User: A loop leucine, next to an aspartate, marks this nanobody's site on the acid stress protein IbaG.

Target: MLGFASPCSSQLRTIPRLSNAVVSVNGMGMQVELIEQRLLEHFPSSDVKVNGDGSHFDVRVVSAAFLDLRAVKRQQLVYAAVNDWIKDGSLHAINIKALTPDEAQP

Starting nanobody: QVQLQESGGGLVQAGGSLRLSCAASGSISSPIVMGWYRQAPGKQRELVAAISPRGRTAYANSVKGRFTISRDNAANTVYLQMNSLKPEDTAVYYCNVGAFPSPPYLVFYWGQGTQVTVSS

Predicted structure:
């Protein structure tokens, strides 16, 4: 009974927001949504899809900026857009698929 | 600083033609991409056409066969020839240029936009 007076330790075991705990995990480190937003803002009218588990990310970017560029150069443009996160270690492993609009057509 | 000067918009009947021009000036080296985007009321801005320095192009499906993009590299100028215009093409058309003011950082520059209105 007096354990009610203890500082929230019992409530930490049972967070009434278990769905929020899943959201909190998604909000605790580098997230898919952060990478998506950054790349959408950087490449005009691009199509961006990011999947990952917080440490390893697969990134697909469709942009006209990649016209006439080899794959290595395209990857360099995407890396430059998130370079601050690579430098500080927030973004460690990233796989990049950079496509032109025509290459992205089904 | 980079400046984009657009021209050629206006009002035209469906089936008509317009030619847009955009000249890029200022401290800009050879752009890696030049293009046209458009935004209709209540819609997101979309790619219309883009062109690389060597002439590789991309077009939105909705304009393929009707619109032609070209560029004059010496003048840093991009053109959009718009034929067989439809009311659905009504939008503000924006010139866009991708370049490296400070390598390796790609920066996109936008024009102020030119209105294209296609009446039925």
């Amino acid at each position: 009974m007096l354990g009610f007076a203890s500082p929230c330790s019992s409530q930490l075991r049972t967070i009434p927001r278990l769905s929020n705990a899943v959201v909190s995990v998604n909000g605790m480190g580098m997230q898919v949504e952060l990478i998506e937003q950054r790349l959408l803002e950087h490449f005009p009218s691009s199509d961006v899809k990011v999947n990952g588990d917080g440490s390893h990310f697969d990134v697909r970017v469709v942009s006209a900026a990649f016209l006439d560029l080899r794959a290595v150069k395209r990857q360099q443009l995407v890396y430059a857009a998130v370079n601050d996160w690579i430098k500080d270690g927030s973004l460690h492993a990233i796989n990049i698929k950079a496509l032109t609009p025509d290459e992205a057509q089904p | 600083q980079v400046q984009l000067q657009e021209s050629g918009g206006g009002l035209v009947q469906a089936g008509g033609s317009l030619r847009l021009s955009c000249a890029a000036s200022g401290s800009i080296s050879s752009p890696i991409v030049m293009g046209w985007y458009r935004q209709a009321p209540g819609k997101q801005r979309e790619l219309v056409a883009a062109i690389s320095p060597r002439g590789r192009t991309a077009y939105a499906n909705s304009v393929k066969g009707r619109f032609t993009i070209s560029r004059d590299n010496a003048a840093n100028t991009v053109y959009l020839q718009m034929n067989s215009l439809k009311p659905e093409d009504t939008a503000v058309y924006y010139c866009n240029v991708g370049a490296f003011p400070s390598p390796p950082y790609l920066v996109f520059y936008w024009g102020q936009g030119t209105q294209v209105t296609v009446s039925s």

How should I read the comparisons?

Model: Every structure and binding effect here is computed, not observed. Numbering runs sequentially along each chain, without an antibody scheme. Swaps are in the binder, and each design is compared with the baseline, the best so far.

User: Ala58 in CDR2 touches target Leu67 and Pro101; Phe100 in CDR3 touches target Leu77. Is Ala58Leu + Phe100Leu a help, a hindrance or neither?

Model: A predicted help, and the new baseline. Leu58 adds target Ala64 and Asp102, while Leu100 keeps Leu77. Fuller coverage of a mostly nonpolar patch may explain it, though neither swap is isolated.

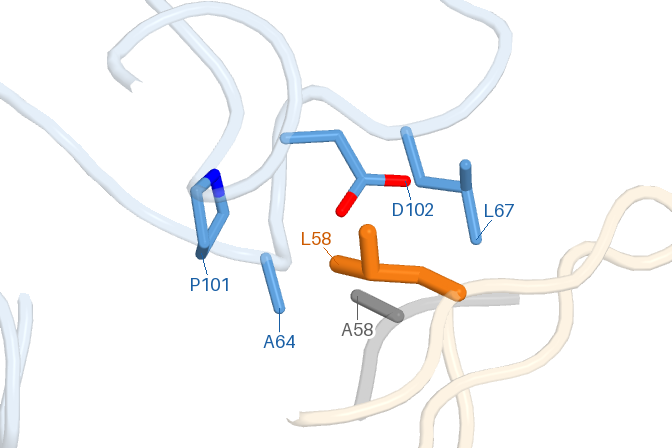
Ala58Leu beside target Ala64, Leu67, Pro101 and Asp102, with the old side chain gray, the new orange and the target blue. Each close-up shows one of several predicted models, with close polar atoms joined by dashes; the discussion ignores those that don't recur across predictions.

User: Leu58 now spans that patch, and Tyr105 in CDR3 meets target Ala80. Does Leu58Asn + Tyr105Trp weaken binding?

Model: It is predicted to be equivalent, so the baseline stays. Asn58 loses target Ala64 and Leu67 but hydrogen-bonds to Asp102, perhaps compensating. Trp105 only grazes Ala80.

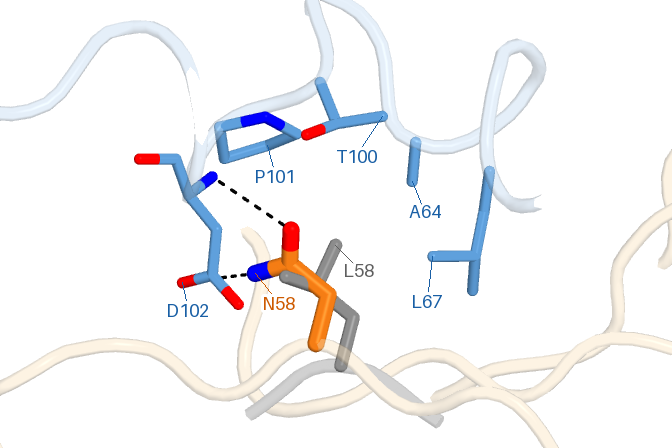
Leu58Asn near target Ala64, Leu67, Pro101 and Asp102.

User: Ile51 in CDR2 brushes target Leu67, and Leu100 rests on target Leu77. How does Ile51Tyr + Leu100Phe compare?

Model: It falls far short in predicted affinity. Tyr51 stays marginal, Phe100 reaches target Lys73 as well as Leu77, and binder Tyr105 leaves Ala80. The bulky tyrosine might disturb CDR2, but the contacts don't settle it.

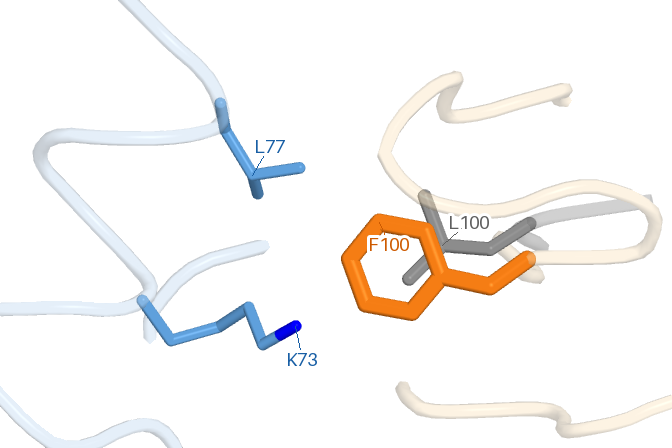
Leu100Phe near target Lys73 and Leu77.

User: Pro104 in CDR3 lies against target Ala80, and Leu58 covers its patch. What happens with Leu58Arg + Pro104Ala?

Model: Predicted binding deteriorates sharply. Arg58 forms a salt bridge with target Asp102 but abandons Ala64 and Leu67, while binder Ala104 and Tyr105 have little hold on Ala80. The charge pair apparently cannot repay the lost packing.

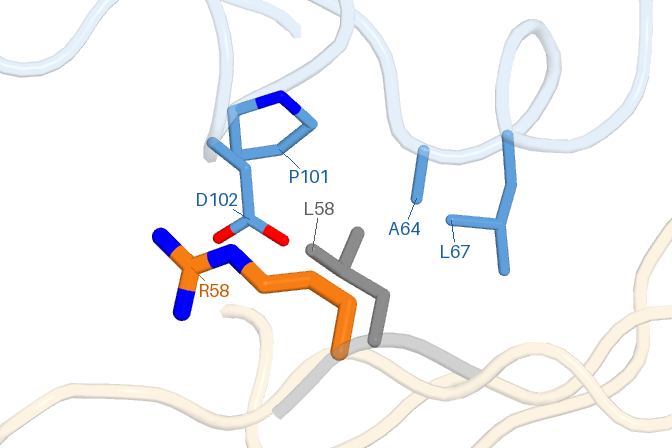
Leu58Arg near target Ala64, Leu67, Pro101 and Asp102.

User: In CDR2, Ser52 touches target Leu67 and hydrogen-bonds to Asp68; Thr57 skims Leu67. Would Ser52Gln + Thr57Ala mature affinity?

Model: No, predicted affinity erodes badly. Gln52 keeps serine's contacts and Ala57 has no stable partner, while binder Arg54 loses its salt bridge to target Asp68. The longer glutamine may crowd that spot.

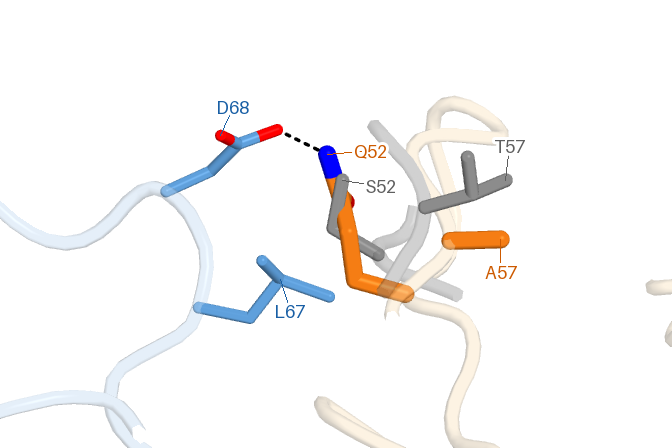
Ser52Gln and Thr57Ala near target Leu67 and Asp68.

User: Val33 in CDR1 sits against target Ala65, and Leu58 against Ala64, Leu67, Pro101 and Asp102. What is your verdict on Val33Asp + Leu58Lys?

Model: A major predicted hindrance. No reliable binding arrangement emerges, so new contacts are unknown. Placing two charges against largely nonpolar surface is plausibly costly.

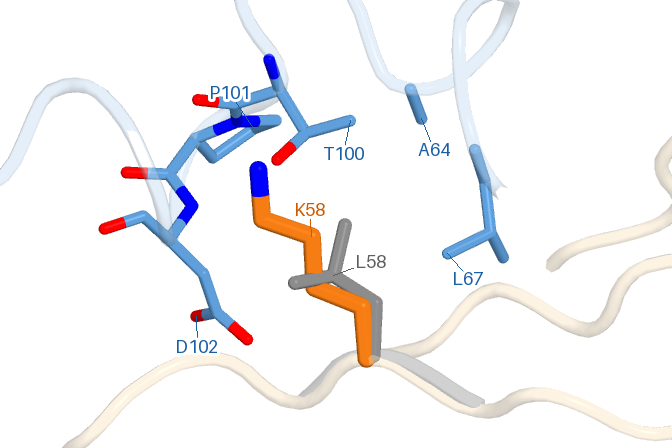
Leu58Lys, overlaid on the earlier design's pose, near target Ala64, Leu67, Pro101 and Asp102.

User: Phe108 in CDR3 contacts target Pro44 and Ala65, the latter shared with Val33. Does Val33Leu + Phe108Gly make a weaker binder?

Model: Yes, much weaker, as modelled. Leu33 shifts to target Ala64 and Leu67, and Gly108 makes no lasting contact. Removing the side chain likely leaves Pro44 less covered and loosens CDR3.

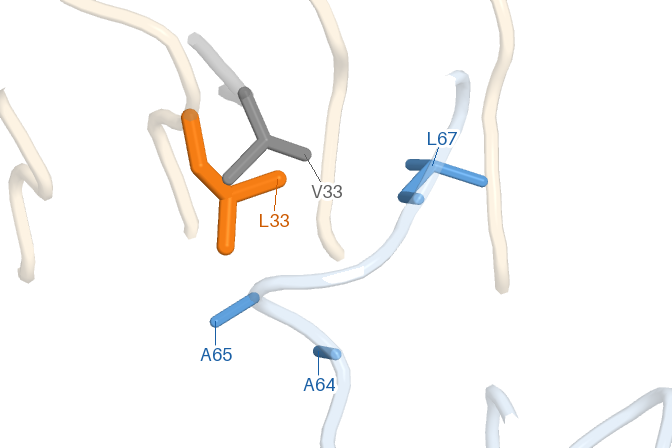
Val33Leu near target Ala64, Ala65 and Leu67.

User: Thr57 hardly reaches target Leu67, whereas Leu58 sits against it. How does Thr57Val + Leu58Met compare?

Model: It closely matches the baseline in predicted affinity and isn't kept. Val57 remains peripheral. Met58 trades target Ala64 for Thr100 and keeps the other partners, so another flexible nonpolar chain seems acceptable.

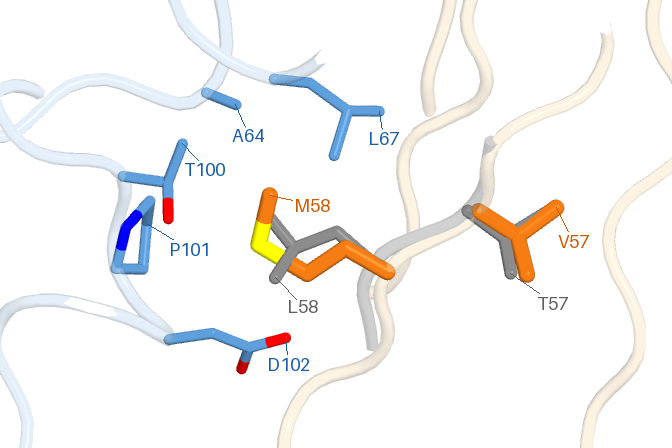
Thr57Val and Leu58Met near target Ala64, Leu67, Thr100, Pro101 and Asp102.

User: Leu100 and Pro104 meet target Leu77 and Ala80, both helical. What happens with Leu100Asn + Pro104Ser?

Model: Binding probably deteriorates steeply. Both new residues scarcely reach the helix, and binder Tyr105 loses Ala80. These small polar groups appear to cover its nonpolar face poorly.

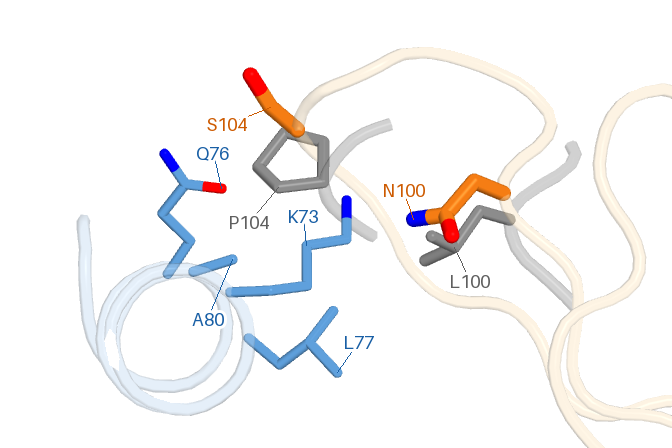
Leu100Asn and Pro104Ser near target Lys73, Gln76, Leu77 and Ala80.

User: Val33 touches target Ala65, and Ser52 bonds to target Asp68. Is Val33Arg + Ser52Thr affinity-maturing?

Model: No, expected affinity drops heavily. Arg33 moves to target Ala64, Thr52 keeps serine's contacts, and binder Arg56 gains a salt bridge to Asp102. The contacts leave the loss unexplained; crowding is possible.

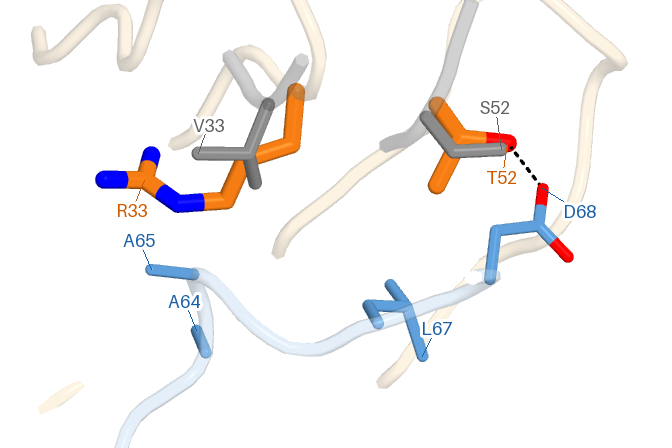
Val33Arg and Ser52Thr near target Ala64, Ala65, Leu67 and Asp68.

User: Ile32 in CDR1 brushes target Ala65, Leu67, Leu69 and Leu77, and Leu58 fills its patch. Does Ile32Met + Leu58Arg help or hinder?

Model: It hinders greatly, by prediction. Met32 settles on target Leu69. Arg58 touches Leu67 and pairs with Asp102 but loses Ala64 and Pro101, while binder Leu100 leaves Leu77. Every design with a positive charge at 58 has fared badly, suggesting a poor fit.

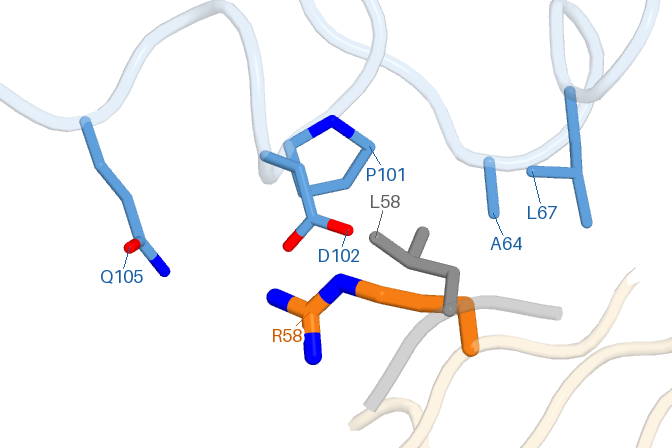
Leu58Arg near target Ala64, Leu67, Pro101, Asp102 and Gln105.

User: Arg56 in CDR2 lies along target Leu67 and Asp68, and Pro104 on target Ala80. Does Arg56Lys + Pro104Asn weaken binding?

Model: Predicted binding is equivalent, leaving the baseline unchanged. Lys56 keeps both partners. Asn104 hydrogen-bonds to target Lys73 and touches Gln76, possibly offsetting lost contact with Ala80.

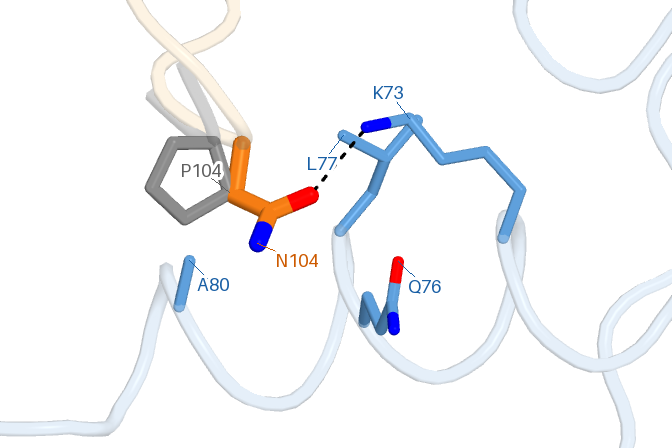
Pro104Asn near target Lys73, Gln76, Leu77 and Ala80.

User: Leu58 covers target Ala64, Leu67, Pro101 and Asp102; Leu100 covers Leu77. How does Leu58Phe + Leu100Val compare?

Model: About level in computed affinity, and not adopted. Phe58 retains only target Pro101 and Asp102, but binder Val33 picks up Ala64, perhaps compensating. Val100 still reaches Leu77.

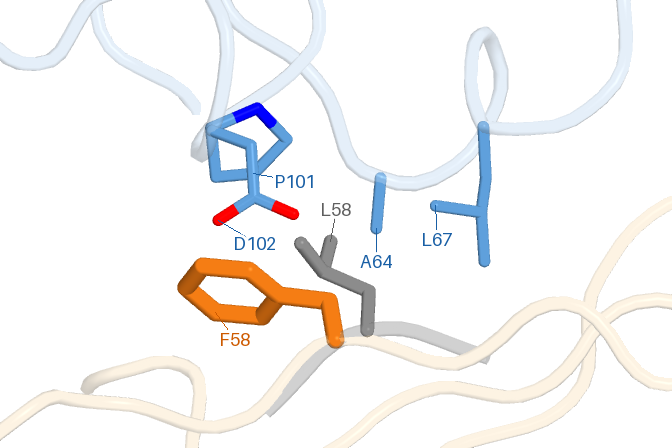
Leu58Phe near target Ala64, Leu67, Pro101 and Asp102.

User: Arg56 contacts target Leu67 and Asp68, while Tyr59 in CDR2 grazes Asp102. What happens with Arg56Pro + Tyr59Glu?

Model: Binding probably stays level, so the baseline stands. Pro56 keeps only target Asp68, and Glu59 remains at the fringe. A positive charge at 56 looks dispensable.

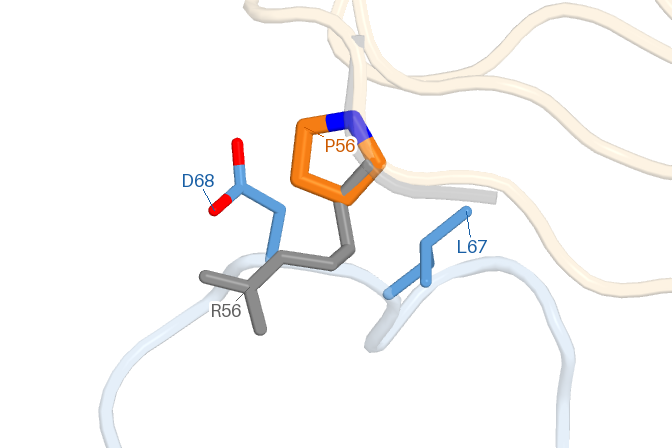
Arg56Pro near target Leu67 and Asp68.

User: Val33 and Leu100 rest on target Ala65 and Leu77 respectively. Would Val33Gln + Leu100Trp mature affinity?

Model: No, predicted affinity erodes. Both contacts persist, and Gln33 hydrogen-bonds to target Leu67's backbone. However, binder Pro104 leaves Ala80 and binder Leu106 leaves Phe43, so the added bulk may displace CDR3.

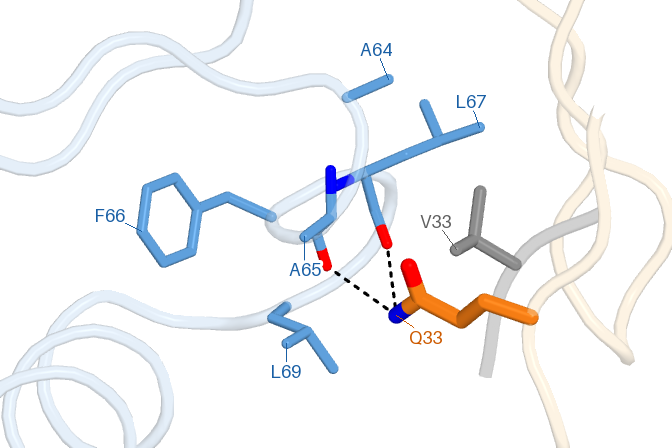
Val33Gln near target Ala64, Ala65, Phe66, Leu67 and Leu69.

User: Tyr105 touches target Ala80, and Phe108 touches Pro44 and Ala65. What is your verdict on Tyr105Trp + Phe108Asn?

Model: Neither help nor hindrance is predicted, and the baseline remains. Trp105 holds target Ala80, while Asn108 keeps Pro44 but loses Ala65. A ring at 108 seems optional if Pro44 stays covered.

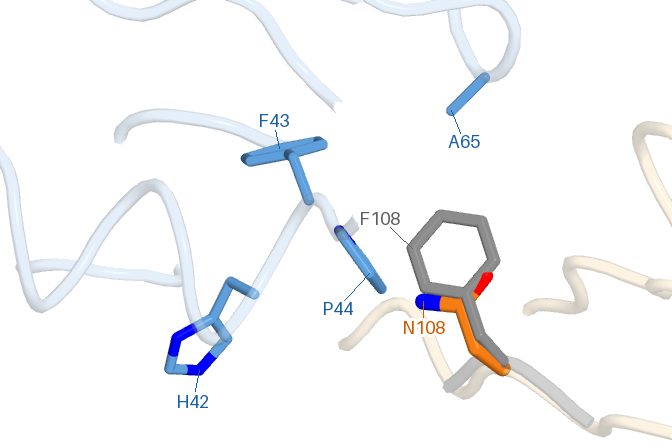
Phe108Asn near target His42, Phe43, Pro44 and Ala65.

User: Arg56 meets target Leu67 and Asp68; Phe108 meets Pro44 and Ala65. Does Arg56Lys + Phe108Trp make a weaker binder?

Model: Stronger, in fact, as predicted, and it becomes the baseline. Both positions keep their partners, and Trp108 adds a hydrogen bond to target His42's backbone, which phenylalanine's ring cannot donate. Binder Arg45 also regains a backbone bond to target Ser45, though Val33 loses Ala65. Tryptophan is a plausible contributor, but it isn't tested alone.

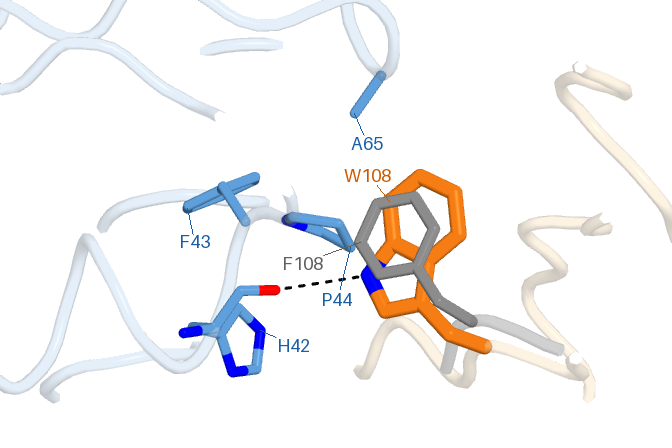
Phe108Trp near target His42, Phe43, Pro44 and Ala65.

User: Ile32 lightly touches target Ala65, Leu67, Leu69 and Leu77, and Leu106 in CDR3 contacts Phe43. How does Ile32Val + Leu106Tyr compare?

Model: It falls far below the baseline in predicted affinity. Val32 has no consistent contact. Tyr106 leaves target Phe43 for Ala65 and Leu77, hydrogen-bonding to Ala65's backbone, and binder Arg45 loses its bond to Ser45. The new bond seemingly cannot replace the old fit.

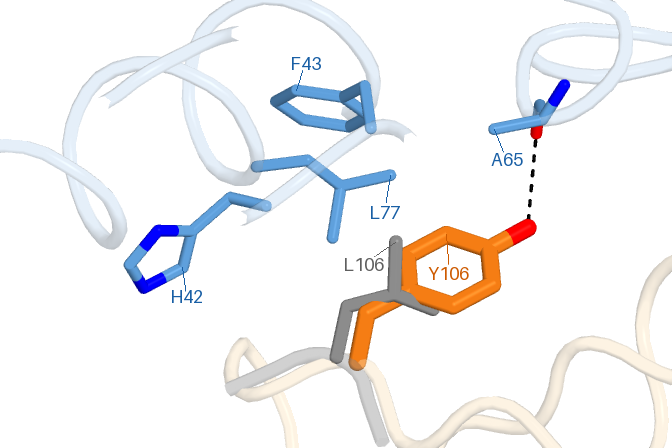
Leu106Tyr near target His42, Phe43, Ala65 and Leu77.

User: Which design is best overall?

Model: The one carrying Arg56Lys + Ala58Leu + Phe100Leu + Phe108Trp, predicted to bind far better than the start, with a confidently modelled interface.

Final nanobody: QVQLQESGGGLVQAGGSLRLSCAASGSISSPIVMGWYRQAPGKQRELVAAISPRGKTLYANSVKGRFTISRDNAANTVYLQMNSLKPEDTAVYYCNVGALPSPPYLVWYWGQGTQVTVSS

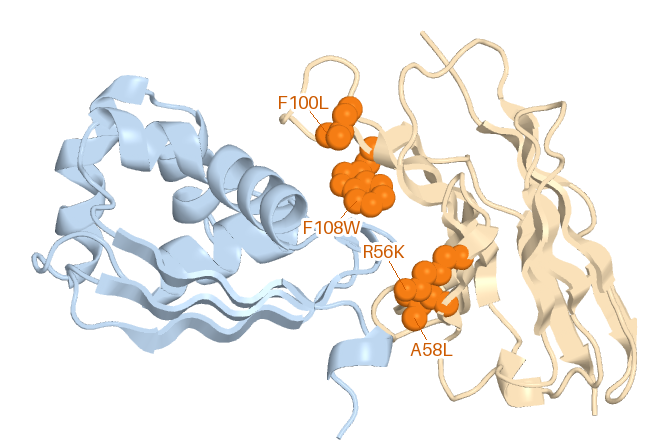
The final complex, with the target pale blue, the binder pale orange and the changed side chains as orange spheres.

User: What does this target want from a binder?

Model: The predictions favor nonpolar coverage edged with hydrogen bonds, though paired swaps leave individual credit uncertain. In CDR2, they favor leucine at 58 across target Ala64, Leu67 and Pro101, with methionine, phenylalanine or asparagine tolerated. Small Ser52 and charged Arg54 engage target Asp68, while 56 is permissive.

In CDR3, they favor a modest aliphatic residue at 100 for target Leu77, Pro104 and an aromatic 105 for Ala80, Leu106 for Phe43, and tryptophan at 108 for Pro44 and His42's backbone. In the framework, Tyr37 and Trp110 flank target Pro44, and Lys64 pairs with target Asp102.

They disfavor positive charge at 58, enlarging Ser52, glycine at 108, and replacing Ile32 or Val33. An extra salt bridge or hydrogen bond is no assurance of better predicted binding, especially when it costs packing.